# Changes to a minibinder for endonuclease YncB

The target was endonuclease YncB, of the thermonuclease family, from Weeksellaceae.

Target sequence: MIKFYSLLLILLSSFCFSQYKVTRVIDGDTIEVLNNKKEKIRIRLAEIDCPEKGQNFSAKATKFTNDAVWNKTVEIEITSVDRYGRSIGKVYYNNKYLSAELVKKGLAIVYRKYSKDMKLIDLENKAKLKKIGIWSDPNFVIPEQFRKLKKKN

Starting binder: SESERGYQKNMARNAFSDELEAAFEDGEITKEQYEDLAQRALERVFTIETLEEAEAFLQELLDEIQ

Here is the predicted structure of the unmutated complex.
């Protein structure tokens, strides 16, 4: 009885990480992948927000994510589904956390509402201090605010 | 470079997908046609080595939407 529950917990823990083939990079924080059943799934990168289409650095963020994962098999921990029905996941490639790599390059901001990872916040602060990527633009508007401004037009 | 070509092939696929979605939303193609064209693009574009060939192939798929 007790050993059975221990085996079940181990199995659930292992189910959190699965391999996916990346078939398309839609933008810096959104990719299209195939699961083991060859079903297409859109994955929103966890814990970050990349520049929106029309913002400075949007194309650079897309290119970074493309160069990192396009046409490769990656490990994804799917953590939730957002209010738009998108799967949210942590994406790992070459033993790197993609969201963290984007933050290091100043190509994403940490979405503090959903991230308690002090390492991500530290990486963002370092990028800010070095004025890397989006932090080199004194007029950069965070993506959430940019989306609100576009809606008023 | 190799990474620049991969990026440009990915962007060509995104542009194709945008046109395909527009045609579906405008009623020019059915959902079945949309899914067939999208699947054919997915299956073939990864095996096409050059950007020019990938763009030509994607344009041939779009030309079927007449």
């Amino acid at each position: 009885m007790i050993k059975f529950y221990s085996l079940l917990l181990i199995l659930l823990s292992s189910f959190c990480f699965s391999q996916y083939k990346v078939t398309r990079v839609i933008d810096g924080d959104t990719i299209e992948v195939l699961n083991n059943k060859k079903e297409k799934i859109r994955i929103r990168l966890a814990e970050i927000d990349c520049p929106e289409k029309g913002q400075n650095f949007s194309a650079k963020a897309t290119k970074f994510t493309n160069d990192a994962v396009w046409n490769k098999t990656v490990e994804i921990e799917i953590t939730s589904v957002d209010r738009y029905g998108r799967s949210i996941g942590k994406v790992y490639y070459n033993n790197k956390y993609l969201s963290a790599e984007l933050v290091k390059k100043g190509l994403a901001i940490v979405y503090r509402k959903y991230s308690k990872d002090m390492k991500l916040i530290d990486l963002e602060n370092k990028a800010k201090l070095k004025k890397i990527g989006i932090w080199s633009d004194p007029n950069f508007v965070i993506p959430e605010q940019f989306r609100k401004l576009k809606k008023k037009n | 470079s190799e990474s620049e070509r991969g990026y440009q092939k990915n962007m060509a696929r995104n542009a194709f997908s945008d046109e395909l979605e527009a045609a579906f939303e405008d009623g020019e193609i059915t959902k079945e046609q949309y899914e067939d064209l999208a699947q054919r693009a997915l299956e073939r574009v990864f095996t096409i080595e050059t950007l020019e060939e990938a763009e030509a192939f994607l344009q041939e798929l779009l030309d079927e939407i007449q």

All structures, and all gains and losses in binding, were computed rather than measured.

## Binder helix 1 and the target's helix and strand

Introducing Tyr7→Phe and Lys9→Met into the binder sharply lowered its predicted affinity. In the parent sequence, Tyr7 of helix 1 lay against target Thr62, Lys63 and Asn66, while binder Lys9 only grazed target Trp70. The mutant could not be placed reliably, so the effects of removing the hydroxyl and the charge remained unresolved.

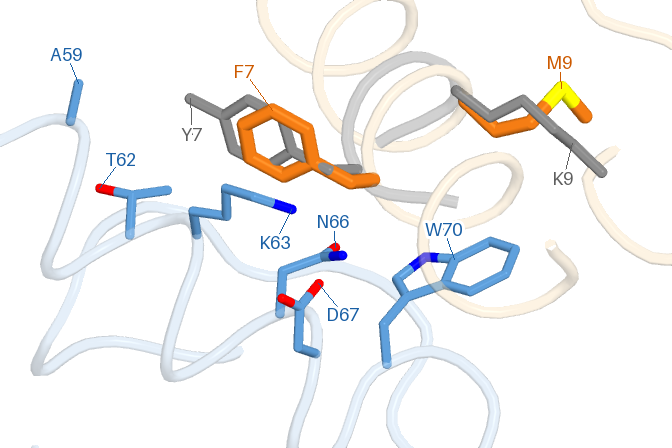
Tyr7→Phe and Lys9→Met near target Thr62, Lys63, Asn66 and Trp70, with old side chains gray, new ones orange and target residues blue. Throughout, dashed lines are the polar contacts of just the one model drawn; some don't hold up in repeat predictions, and the text doesn't count them.

The mutant with Tyr7→Phe, Phe24→Leu and Lys31→Pro came out far behind the parent sequence in the predictions. Binder Phe24 (helix 1) and Lys31 (helix 2) had no lasting contact with the target, so any effect of theirs was probably indirect. Again, no dependable complex emerged.

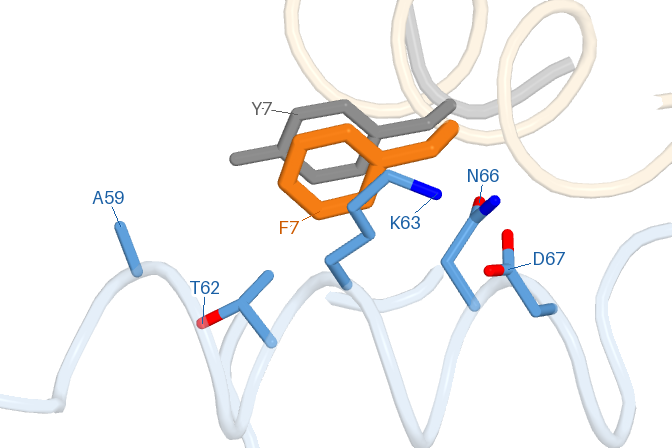
Tyr7→Phe, overlaid on the earlier pose, beside target Thr62, Lys63 and Asn66.

With Arg13→His and Glu28→Ile, the computed verdict was a large improvement. Binder Arg13, in helix 1, had formed a hydrogen bond to the backbone of target Thr23 and a salt bridge with target Glu32, but it also held a positive charge against target Arg24. Histidine gave up those bonds and still rested on Arg24. Being mostly neutral, it may have relieved the repulsion. Binder position 28, in a loop, stayed clear of the target, and its share of the gain was unknown. This mutant became the parent sequence.

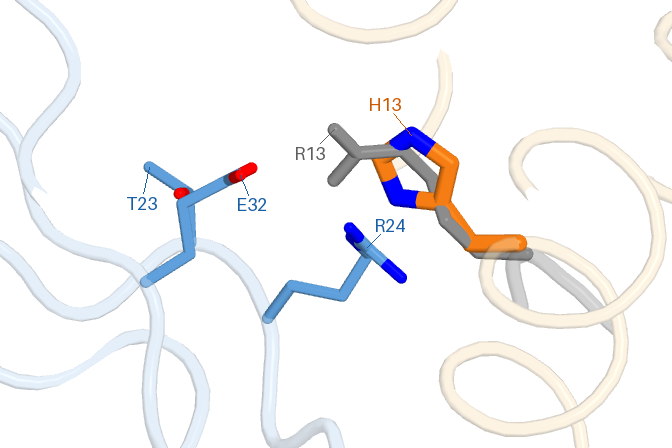
Arg13→His with target Thr23, Arg24 and Glu32.

## Binder contacts near target Lys63 and Thr23

For Glu4→Leu with Leu42→Met, the model expected binding to fall. Binder Glu4, early in helix 1, had formed a salt bridge with target Lys63, whereas leucine made no sustained contact. In helix 2, Met42 kept the leucine's contacts with target Thr23 and Leu34 and also reached target Lys40, and binder Phe46 newly met target Lys21. The wider contact apparently did not repay the lost charge pair or the flexibility of methionine.

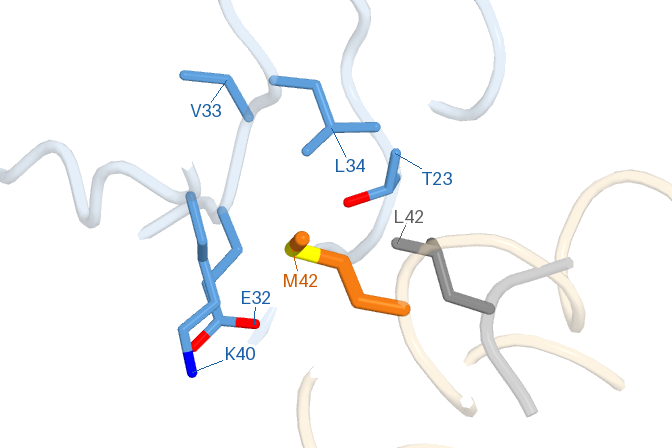
Leu42→Met with target Thr23, Leu34 and Lys40.

On the computed evidence, Tyr7→Phe with Lys31→Pro was a loss for binding. Binder Phe7 lay against target Thr62, Lys63 and Asn66 just as tyrosine had, and position 31 remained off the interface. The contacts did not explain the decline.

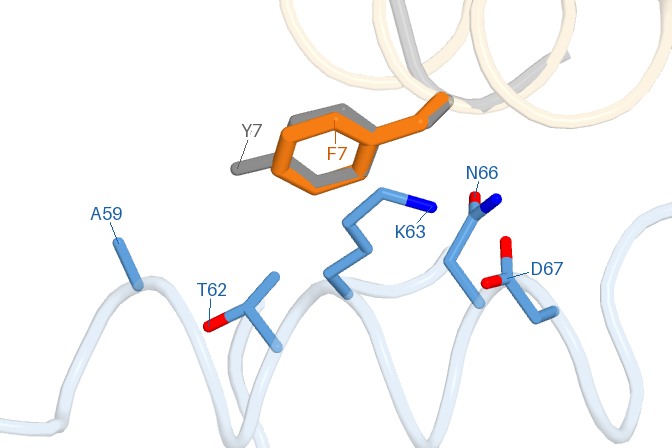
Tyr7→Phe beside target Thr62, Lys63 and Asn66.

Introducing Glu4→Ala and Leu42→Met lowered the predicted affinity. The salt bridge to target Lys63 disappeared, and binder Met42 again extended to target Lys40. Small and large nonpolar residues at position 4 had thus fared alike, but both came with Met42, so either position could have been responsible.

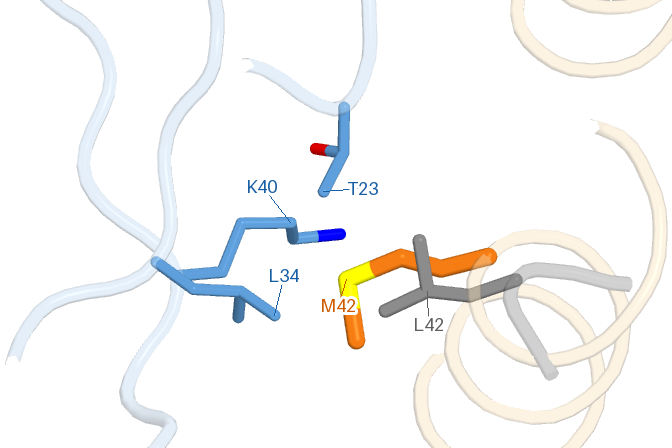
Leu42→Met among target Thr23, Leu34 and Lys40.

The mutant with Tyr7→Phe and Ala54→Leu was predicted to come out ahead of the parent sequence. Binder Phe7 retained the contacts with target Thr62, Lys63 and Asn66, and its backbone gained a hydrogen bond to Asn66. Binder position 54, in helix 3, did not engage the target, although leucine may have steadied the fold. Since Phe7 had also appeared in poorer mutants, it could not be credited alone. Both changes entered the parent sequence.

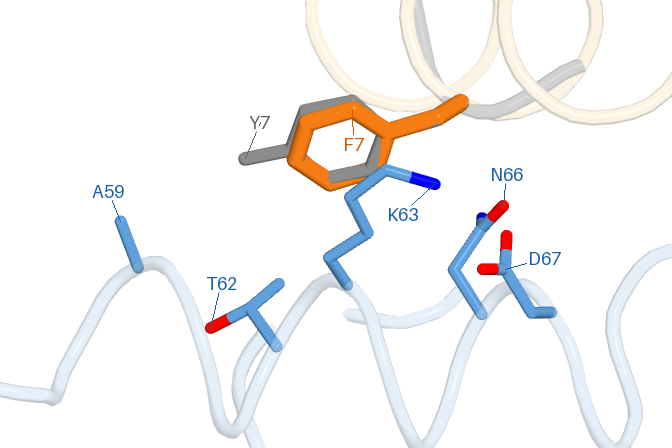
Tyr7→Phe next to target Thr62, Lys63 and Asn66.

## The surface around target Trp70

With Gly6→Trp, His13→Tyr and Phe46→Ile, the computed verdict was severe impairment. Binder Gly6, in helix 1, had lightly brushed target Asn66 and Trp70, and binder His13 had rested on target Arg24. Binder Phe46 had covered target Thr23, Trp70 and Asn71. The mutant had no trustworthy placement. Crowding at position 6 and loss of the ring at position 46 were both plausible causes.

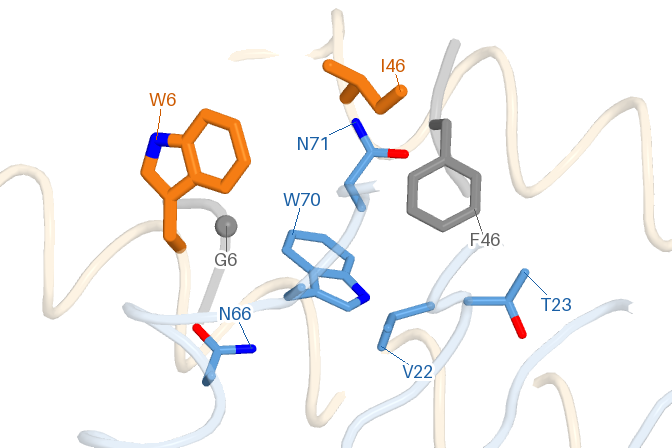
Phe46→Ile and Gly6→Trp around target Thr23, Asn66, Trp70 and Asn71.

For Phe7→Tyr with Phe46→Gly, the model expected binding to fall steeply. Binder Tyr7 kept the ring's contacts but lacked the backbone hydrogen bond to target Asn66, while binder Ser3 gained a hydrogen bond to target Lys63. Binder Gly46 lost target Thr23 and Trp70 and scarcely reached Asn71. Removing this broad contact, with a residue that also destabilizes helices, was the likelier cause.

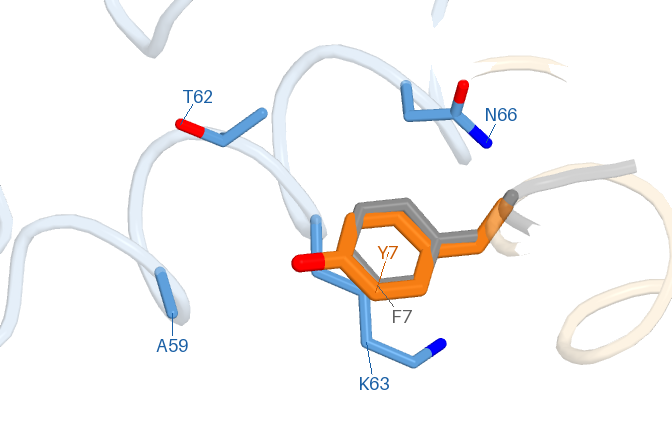
Phe7→Tyr beside target Thr62, Lys63 and Asn66.

Asn14→Lys with Phe46→Leu amounted to a heavy predicted loss for binding. Binder Asn14, in helix 1, had nestled against target Arg24 and hydrogen-bonded to both it and the backbone of target Val25. No reliable complex was obtained. Lysine would have brought a positive charge beside Arg24, and leucine would have offered target Trp70 less surface than phenylalanine did.

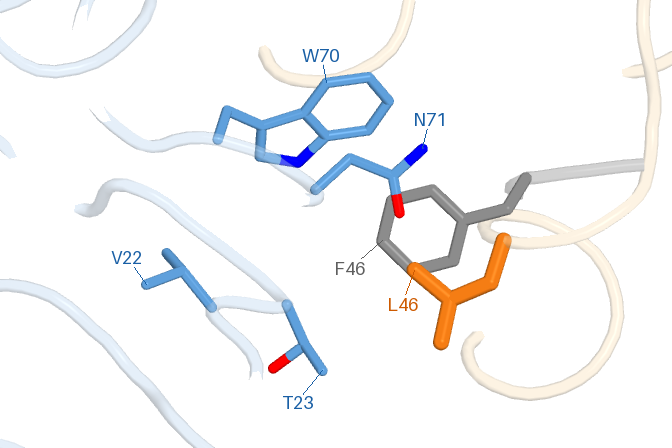
Phe46→Leu with target Thr23, Trp70 and Asn71.

Introducing Phe7→Tyr and Asn10→Leu greatly lowered the predicted affinity. Binder Asn10, in helix 1, had sat among target Val25, Asn66 and Trp70, hydrogen-bonding to Trp70 and the Val25 backbone. The mutant's position on the target was uncertain. Tyrosine had fitted at position 7 before, so suspicion fell on leucine, which resembles asparagine in size but has no polar side-chain atoms.

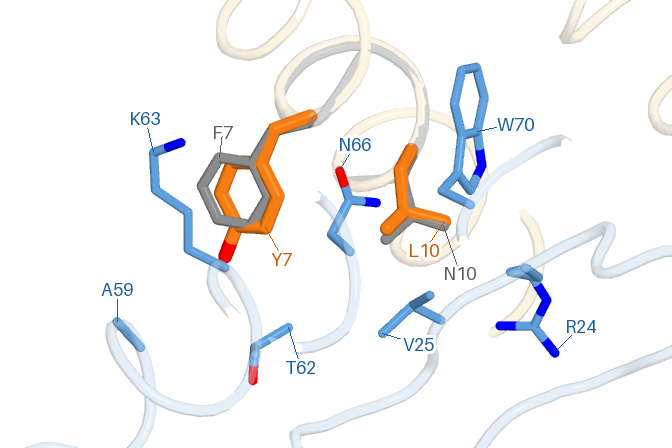
Phe7→Tyr and Asn10→Leu, overlaid on the earlier pose, near target Val25, Lys63, Asn66 and Trp70.

The mutant with Gly6→Trp, Asn10→Phe and Glu21→Tyr finished far behind the parent sequence in the predictions. It had no convincing bound arrangement. The changes removed the amide of binder Asn10 and put bulky rings on neighboring helical turns facing target Trp70. They also removed the charge with which binder Glu21, late in helix 1, had paired with target Arg42. Any of these could have contributed.

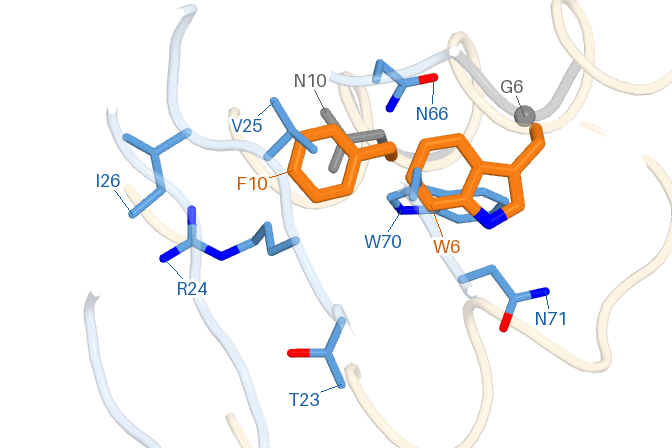
Asn10→Phe and Gly6→Trp, overlaid on the earlier pose, near target Val25, Asn66 and Trp70.

## The binding face from target Lys63 to Arg42

With Glu4→Leu, Ser17→Gly and Glu21→Leu, the computed verdict was a large impairment. Binder Glu4 and Glu21 had formed salt bridges with target Lys63 and Arg42, and binder Ser17 had only skimmed target Arg24. The model could not dock the mutant with confidence. Losing charge pairs at both ends of helix 1, with a flexible glycine between them, may have loosened its hold.

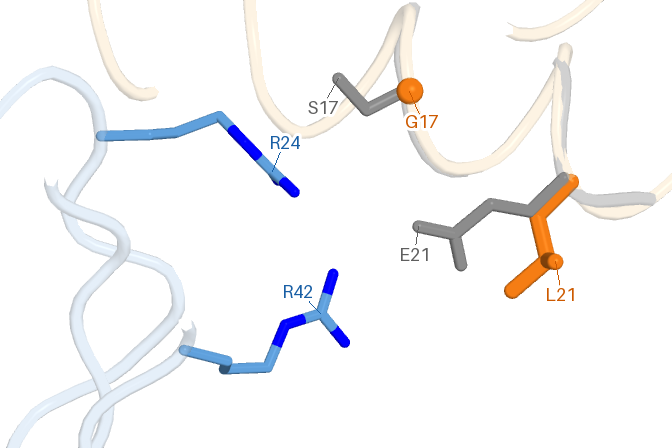
Glu21→Leu and Ser17→Gly, overlaid on the earlier pose, with target Arg24 and Arg42.

For Gly6→Ala, Phe7→Tyr and Ser17→Met, the model expected binding to rise. Binder Ala6 settled against target Trp70 and binder Met17 lay along target Arg24, turning marginal contacts into fuller ones. Both residues also favor helices more than those they replaced. Binder Tyr7 kept the ring's contacts without the backbone hydrogen bond. Binder Ser3 gained a hydrogen bond to target Lys63 as binder Glu4 lost its salt bridge there, suggesting that this bridge was dispensable. All three changes were carried into the parent sequence, their separate contributions unknown.

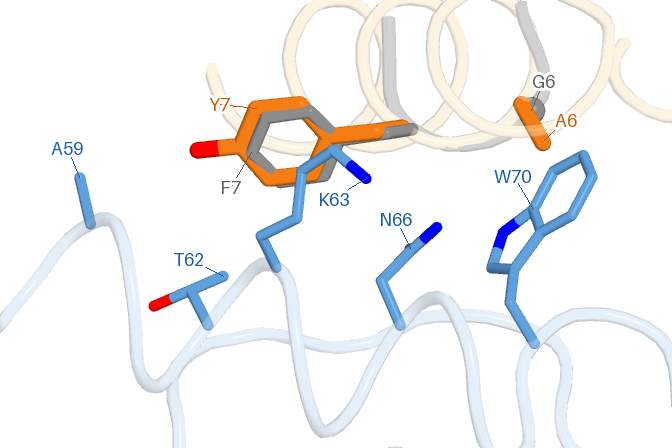
Phe7→Tyr and Gly6→Ala with target Thr62, Lys63, Asn66 and Trp70.

By the model's estimate, Asn10→Trp with Phe46→Trp was a major loss for binding. Binder Asn10 had hydrogen-bonded to target Asn66, Trp70 and the Val25 backbone, with binder Phe46 also adjoining Trp70. No credible complex resulted. An indole could hardly reproduce the amide's bonds, and the enlarged side chains may have overfilled the site.

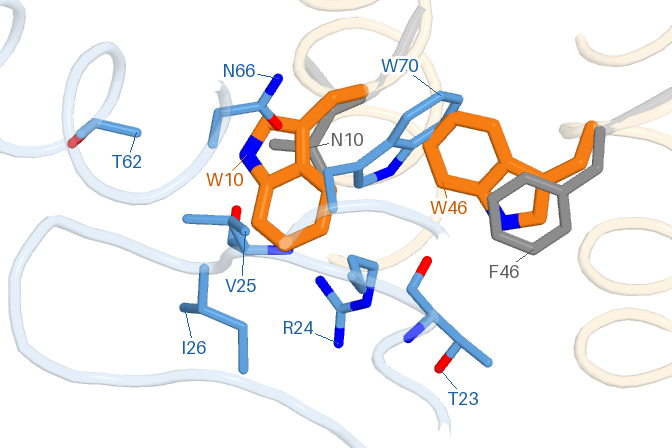
Asn10→Trp and Phe46→Trp, overlaid on the earlier pose, around target Thr23, Val25, Asn66 and Trp70.

Introducing Ser3→Glu, His13→Tyr and Phe46→Gly strongly lowered the predicted affinity. Binder Ser3, early in helix 1, had hydrogen-bonded to target Lys63 and Asp67, whereas glutamate lost those bonds and set a negative charge near Asp67. Binder Tyr13 still rested on target Arg24. Binder Gly46 made only a backbone hydrogen bond to target Asn71. Repulsion and the missing ring probably both mattered.

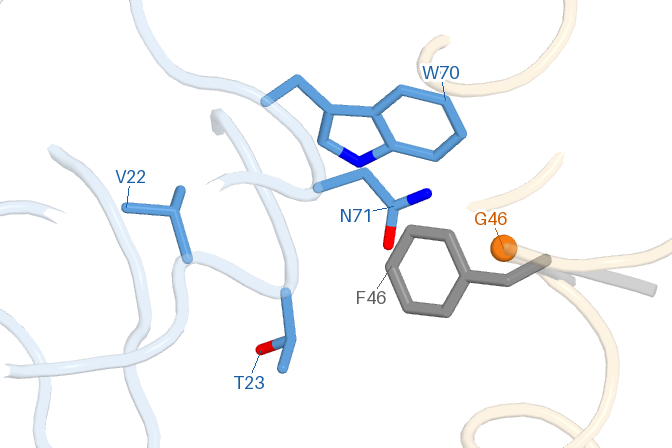
Phe46→Gly with target Thr23, Trp70 and Asn71.

## The final complex

The best design carried Gly6→Ala, Arg13→His, Ser17→Met, Glu28→Ile and Ala54→Leu, with tyrosine restored at position 7. Its interface was modelled confidently, and it was predicted to bind far better than the starting binder.

Final binder: SESERAYQKNMAHNAFMDELEAAFEDGIITKEQYEDLAQRALERVFTIETLEELEAFLQELLDEIQ

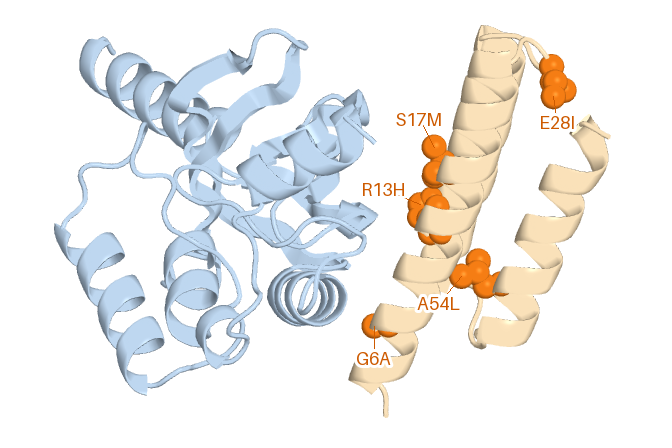
The final complex, with the target pale blue, the binder pale orange and side chains that differ from the start as orange spheres.

## What the target favored

The predictions favored small amides at binder positions 10 and 14, bonded to the backbone of target Val25 and to its polar surroundings, and phenylalanine at binder position 46, against target Thr23, Trp70 and Asn71. Every mutant altering these residues fared much worse, although none did so through a single change.

Around this center, they favored alanine at binder position 6 beside target Trp70, and either aromatic ring tried at position 7 over target Thr62, Lys63 and Asn66. Target Arg24 appeared to suit largely uncharged neighbors, such as binder His13 and Met17. At the edges, the best design kept binder Ser3 by target Lys63 and Asp67, Glu21 opposite target Arg42, and Leu42 against target Thr23.

The predictions argued against bulk at binder position 6, nonpolar residues at 10, replacing the ring at 46, stripping the glutamates from helix 1, and placing like charges beside target Arg24 or Asp67.